The target is the beta subunit of indolepyruvate ferredoxin oxidoreductase from Thermoproteaceae, or possibly one domain of it.

Target sequence: MVTSIVVVGVGGQGVVTLARWLGRAAMAAGYDVKIAETHGLSQRGGSVEVHVRFGEVVRSPTVSEADADYVVALEALEALRAFKYLKSDALMVVNKRIINVPGKSVDSAAVFNALVSLKNVKLIPAFDIAQRLGGSTYENAVMFGYMAALLGLDRAVDWLDGGNLRAFNEGKKFISFENIR

The starting design is a helical minibinder of 94 residues: SLAKVYATSYVRLLIRVIEYGLPEAVALEIIRRFNEAPMENKEEALEEGKDLVIEAARKSGASEEEKKRQIKEVREDREEFLRKAEAEKERERN

Backbone model:
């Protein structure tokens, strides 16, 4: 069984770092792991997309359209761009944040209206959580904590420390509150 | 699945509205039509949605060159969608 994840966002959000953390946790848990950066056409500069696959045996790093078990997005418009990768009924996990690049401004209401019109989308306030922990640089670690708990990899992170571990733990706790809400 | 092909086209169309800077009302109308349409009518709703985007692009403040590009992109999306939808209908019949 191979788990396929597409991680997306805007440059500077730590998209590659988040993907590598997922891969490192999976490797520490004993899985074979392959990671690939993939470039697509984007009119808004700074788009970053990374494919992560892990399992008993992984033959290729790239995720085909409609083959992702998860899409994890640090930015909301990039989540929409990555929707094509999701399997039917698979989960898209999206940080509740929109980043406008210089010279290009997107209508945030349109983006969120599009996202809430979809099934199986989970919006995480990782930006807000990160801000309470000292700044937006922690938003990828919050998302990592949520995803690691969701994937059952949350005990494979002994290498994580400092502010990233604190953010990870806040993200991990958020999955428990999902059952109450 | 055919539902996933339709949903993917739906999301692509909404991205077009956002990227072209078209009014939010265009996106909301596409959302309404797609979600109100039963499964047997979703393809038609998507085709009508593409017509709404083309019409909105023609009325926009974009340059004539940009309008041509936008309309061409939506027409290319239509061609790809109809091909994928037909292929998926054939697959589900088997």

The site spans two largely helical stretches of the target, L77 to K84 and A109 to S117, plus nearby loops. All structures and binding outcomes here come from computation, with no experiment behind them.

## Mutant 1: K4Y and I18L

In helix 1, the binder's K4 hydrogen-bonds to the backbone of target F83 and L86, while its I18 rests on target V106, A110 and V111. What do K4Y and I18L do together?

Prediction: Predicted affinity falls sharply, and no reliable bound structure emerges. Tyrosine may miss lysine's hydrogen bonds, or leucine may fit badly; the pair cannot tell us which.

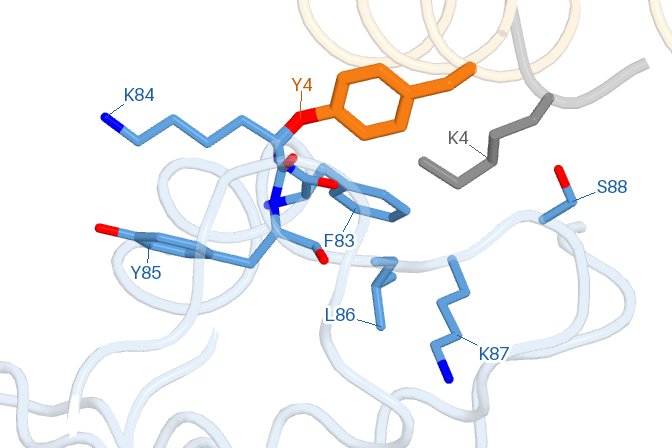
K4Y near target F83 and L86, with the old side chain gray, the new one orange and target residues blue. These views use one predicted model apiece and draw its polar contacts as dashes; the text goes by what most predictions agree on, which may be fewer bonds.

## Mutant 2: A7P

The binder's A7, in helix 1, lies against target F83. How does A7P fare?

Prediction: It is predicted to improve binding and becomes the best design so far. Proline touches the same F83, so the contacts leave the gain unexplained, though its ring may suit an aromatic neighbor.

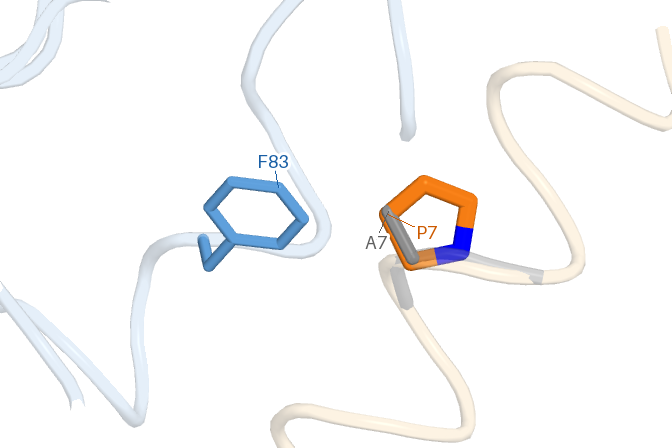
A7P beside target F83.

## Mutant 3: E24L

In helix 2, the binder's E24 hydrogen-bonds to target N113 but sits near the like charge of target D107. Is E24L a good trade?

Prediction: This mutant is a far poorer predicted binder, with no dependable placement. Removing the repulsion also removes a hydrogen bond, and leucine alone may not compensate.

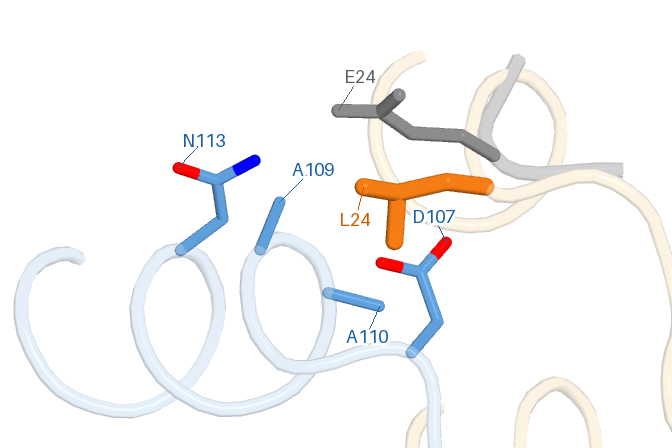
E24L overlaid on the earlier pose, near target D107 and N113.

## Mutant 4: E24L and A27L

The binder's A27, a helical turn from E24, makes no lasting target contact. What if A27L accompanies E24L?

Prediction: Predicted affinity rises, and both mutations join A7P in the best design so far. L24 lies on target A109 and A110, and L27 on A110. Binder I18 also gains contact with target V106, and binder I31 with target S117.

Adding A27L reverses the previous result, perhaps by completing a nonpolar patch over the small alanines. It is not tested without E24L.

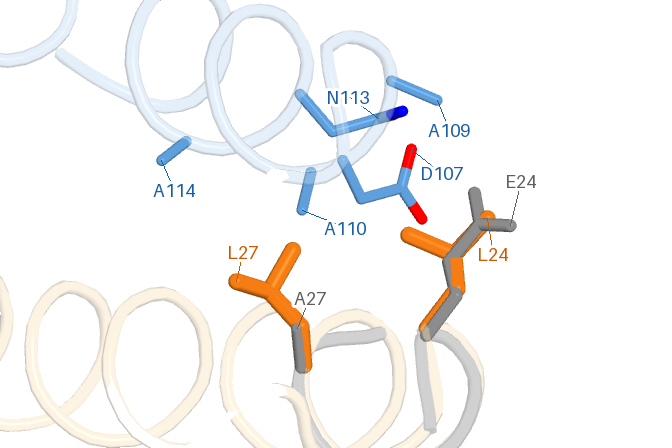
E24L and A27L near target A109 and A110.

## Mutant 5: P7A and N41G

The binder's P7 touches target F83, while its N41, in helix 3, has no steady target partner. Do P7A and N41G matter?

Prediction: Predicted affinity holds about level, and neither is kept. Alanine still meets F83, and glycine makes no regular contact. Proline may be dispensable here, although N41G could mask a loss.

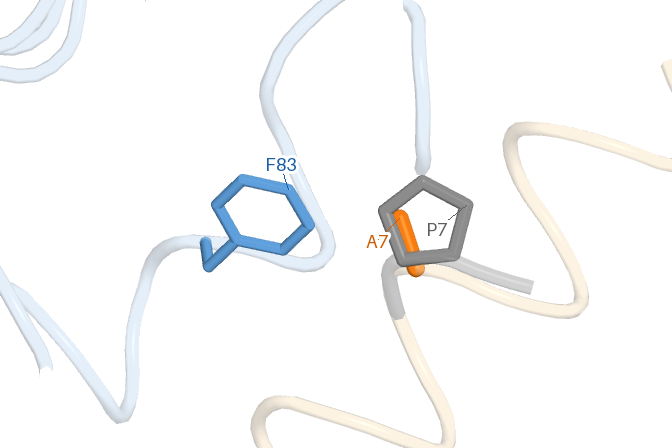
P7A beside target F83.

## Mutant 6: K4V

Besides its backbone hydrogen bonds, the binder's K4 now leans on target A66. Can K4V serve instead?

Prediction: The mutation is computed to be highly unfavorable, leaving the binding mode uncertain. Valine has neither lysine's reach nor its amino group, suggesting that those hydrogen bonds anchor the binder.

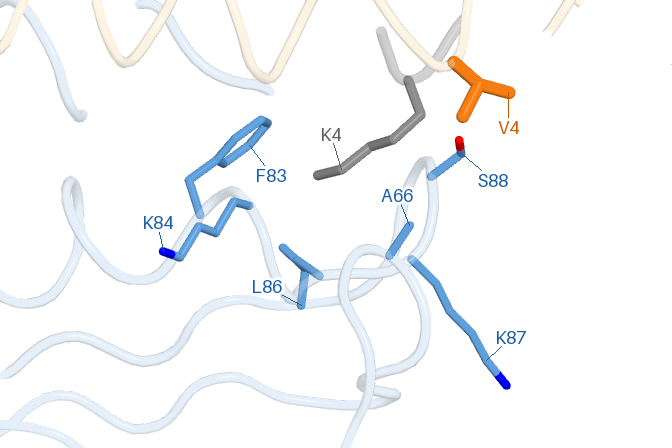
K4V overlaid on the earlier pose, near target A66, F83 and L86.

## Mutant 7: L27F

The binder's L27 covers target A110. What does the larger ring of L27F bring?

Prediction: A steep fall in predicted affinity follows, without a trustworthy complex. A rigid aromatic ring may be too bulky where the helices meet.

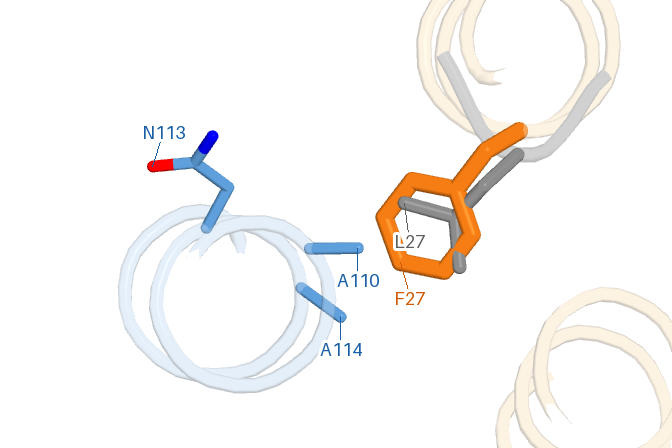
L27F near target A110, N113 and A114.

## Mutant 8: A3V and L24F

The binder's A3 grazes target S88, and its L24 sits on target A109 and A110. How do A3V and L24F affect binding?

Prediction: They are predicted to impair it severely, and no convincing arrangement appears. Both add bulk, so either could crowd the interface.

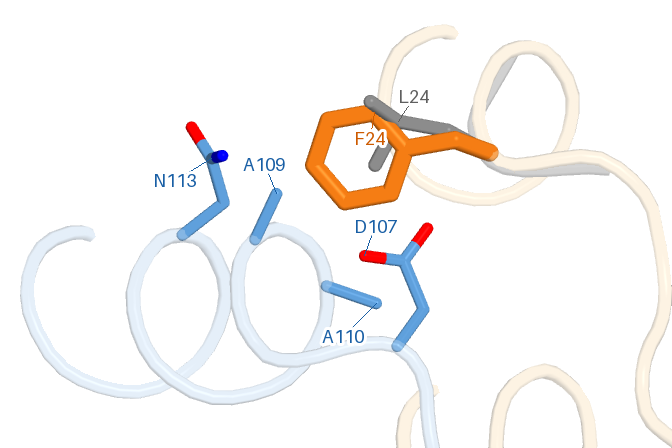
L24F overlaid on the earlier pose, near target A109 and A110.

## Mutant 9: L28Q

In helix 2, the binder's L28 rests against target N113. Does the polar L28Q suit this polar neighbor?

Prediction: Predicted binding is essentially unchanged, and leucine stays. Glutamine only brushes N113, so close packing here seems to contribute little.

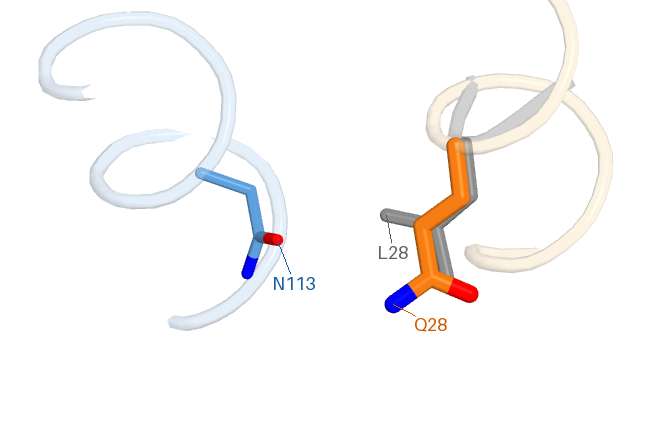
L28Q beside target N113.

## Mutant 10: A3S and L24R

The binder's A3 is just within reach of target S88, and its L24 covers target A109 and A110, near acidic D107. What follows from A3S with L24R?

Prediction: The pair is computed to be strongly unfavorable, with no credible docking. Arginine might pair with D107, but it probably disrupts the nonpolar patch. A3S could also contribute.

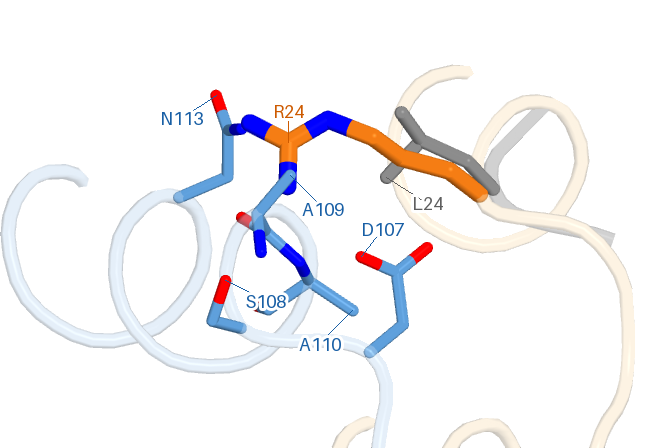
L24R overlaid on the earlier pose, near target D107, A109 and A110.

## Mutant 11: I15V and I18L

The binder's I15 contacts target L80 and R81, and its I18 contacts target V106, A110 and V111. Are the conservative I15V and I18L interchangeable with the originals?

Prediction: Predicted affinity falls a long way, and the binder has no well-defined position. Valine is shorter and leucine branches differently, so exact shape may matter. I18L appears in two heavy losses, but never alone.

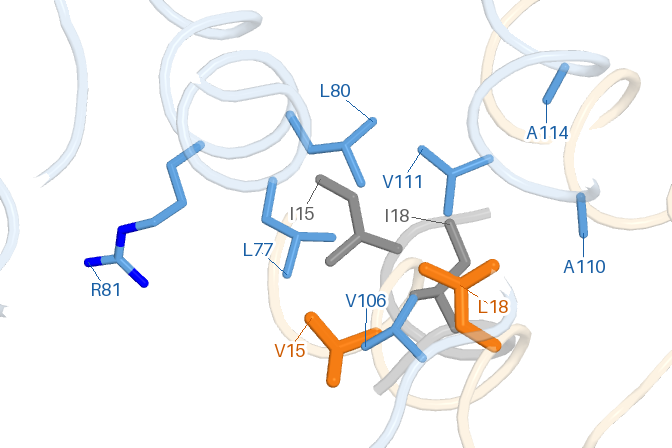
I15V and I18L near target L80, R81, V106, A110 and V111.

## Mutant 12: K4E and L14N

The binder's K4 bonds to the backbone of target F83 and L86, and its L14 lies over target A114. What happens with K4E and L14N?

Prediction: The result is a much poorer predicted binder whose placement is unresolved. Glutamate cannot donate hydrogen bonds to backbone carbonyls, and asparagine puts a polar group on a nonpolar spot. Either could be responsible.

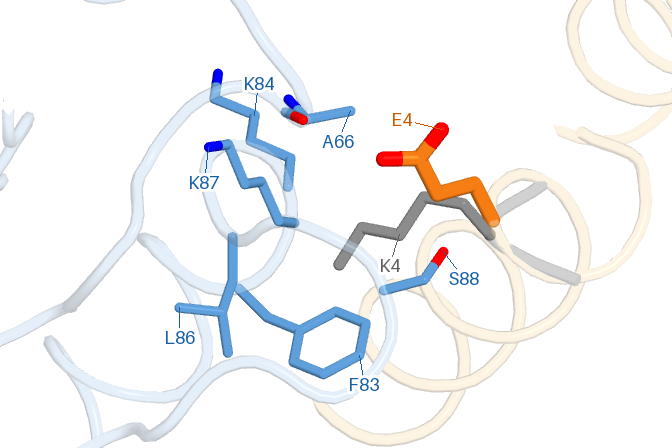
K4E overlaid on the earlier pose, near target A66, F83 and L86.

## Mutant 13: S1T and V11W

The binder's terminal S1 now has no persistent target contact, while its V11 nestles among target L80, F83 and L118. Where do S1T and V11W lead?

Prediction: They are predicted to impair binding greatly, yielding no reliable complex. Tryptophan overfilling valine's space is the likelier cause, though it is not tested separately.

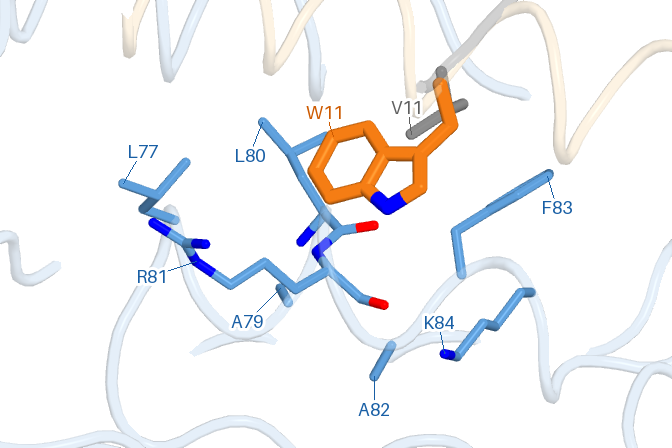
V11W overlaid on the earlier pose, near target L80 and F83.

## Mutant 14: K84R

In helix 4, the binder's K84 now makes only glancing contact with target E65. Does K84R change things?

Prediction: The mutation is computed to be about neutral and is not kept. Arginine forms a salt bridge with E65, but competition from water may limit its value.

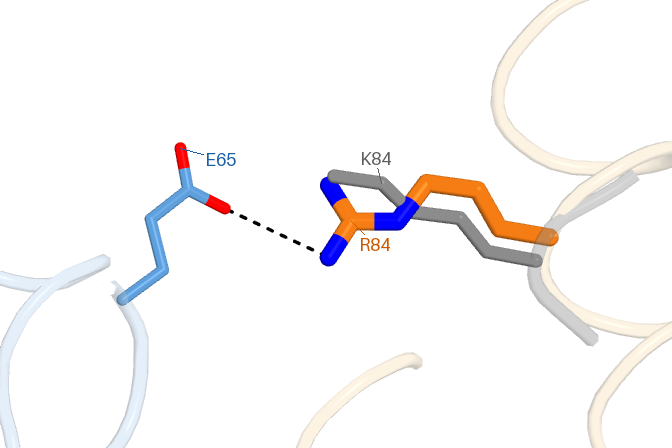
Binder K84R beside target E65.

## Mutant 15: P7K and I31Y

The binder's P7 meets target F83, and its I31, in helix 2, meets target N113 and S117. What is the effect of P7K with I31Y?

Prediction: Predicted affinity falls markedly. K7 reaches target F83 and L118, while Y31 keeps S117 but loses N113. Binder Y10 shifts its packing from target L118 to S117, binder K4 gains packing on target F83, and binder I18 loses target V106. Either larger side chain may be nudging the helices out of place.

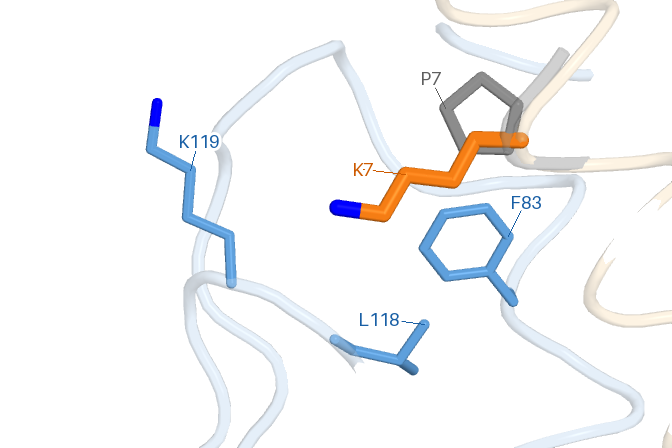
P7K near target F83 and L118.

## Mutant 16: L14Q

The binder's L14, in helix 1, covers target A114. Can L14Q take over?

Prediction: Glutamine is predicted to impair binding badly, and no clear binding mode remains. Burying an amide against alanine's methyl group is probably costly, which also fits the loss in the mutant carrying L14N.

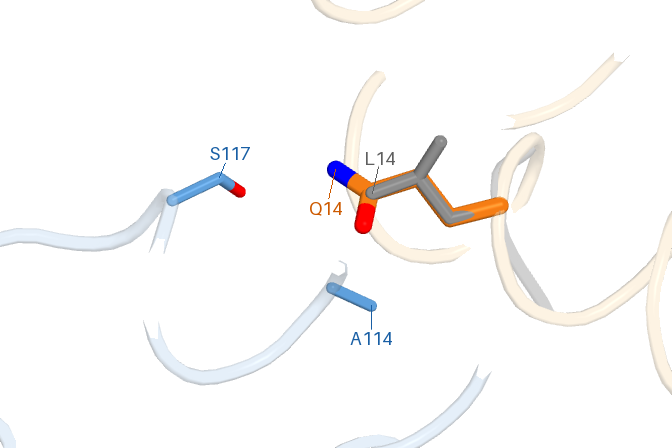
L14Q overlaid on the earlier pose, near target A114 and S117.

## What this target wants

The best design overall is mutant 4, carrying A7P, E24L and A27L. It is a far better predicted binder than the start, with a confidently modelled interface.

Final sequence: SLAKVYPTSYVRLLIRVIEYGLPLAVLLEIIRRFNEAPMENKEEALEEGKDLVIEAARKSGASEEEKKRQIKEVREDREEFLRKAEAEKERERN

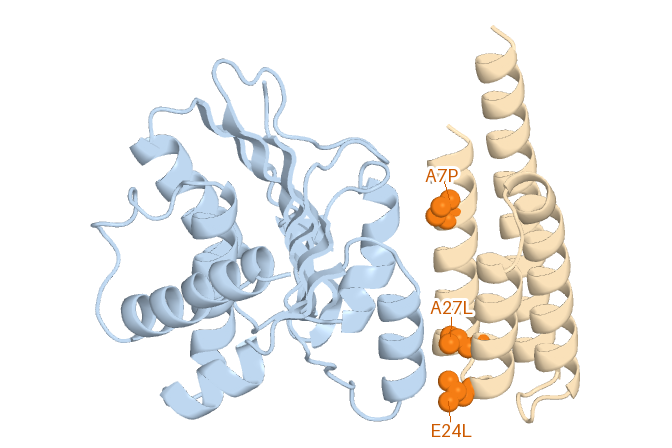
The final complex, with the target pale blue, the binder pale orange and the changed side chains as orange spheres.

The predictions favor a closely fitted nonpolar face on binder helix 1: V11, L14, I15 and I18 against target L80, F83, V106, A110, V111, A114 and L118. Single mutations give the clearest support for lysine at binder position 4, bonding to the target backbone, and leucine at position 14. Binder Y10 and E19 add polar links to target S117 and R81, although neither is varied.

On binder helix 2, the predictions favor leucines at both 24 and 27 over target A109 and A110, with I31 against target N113 and S117. Binder position 7 accommodates proline or alanine, while 28 tolerates glutamine and 84 arginine.

They disfavor removing the binder's K4, making position 14 polar, enlarging 27 to phenylalanine and introducing L24 without L27. Bulky replacements at 7, 11, 24 and 31, and reshaping at 15 and 18, also look risky, but that evidence comes only from paired mutations.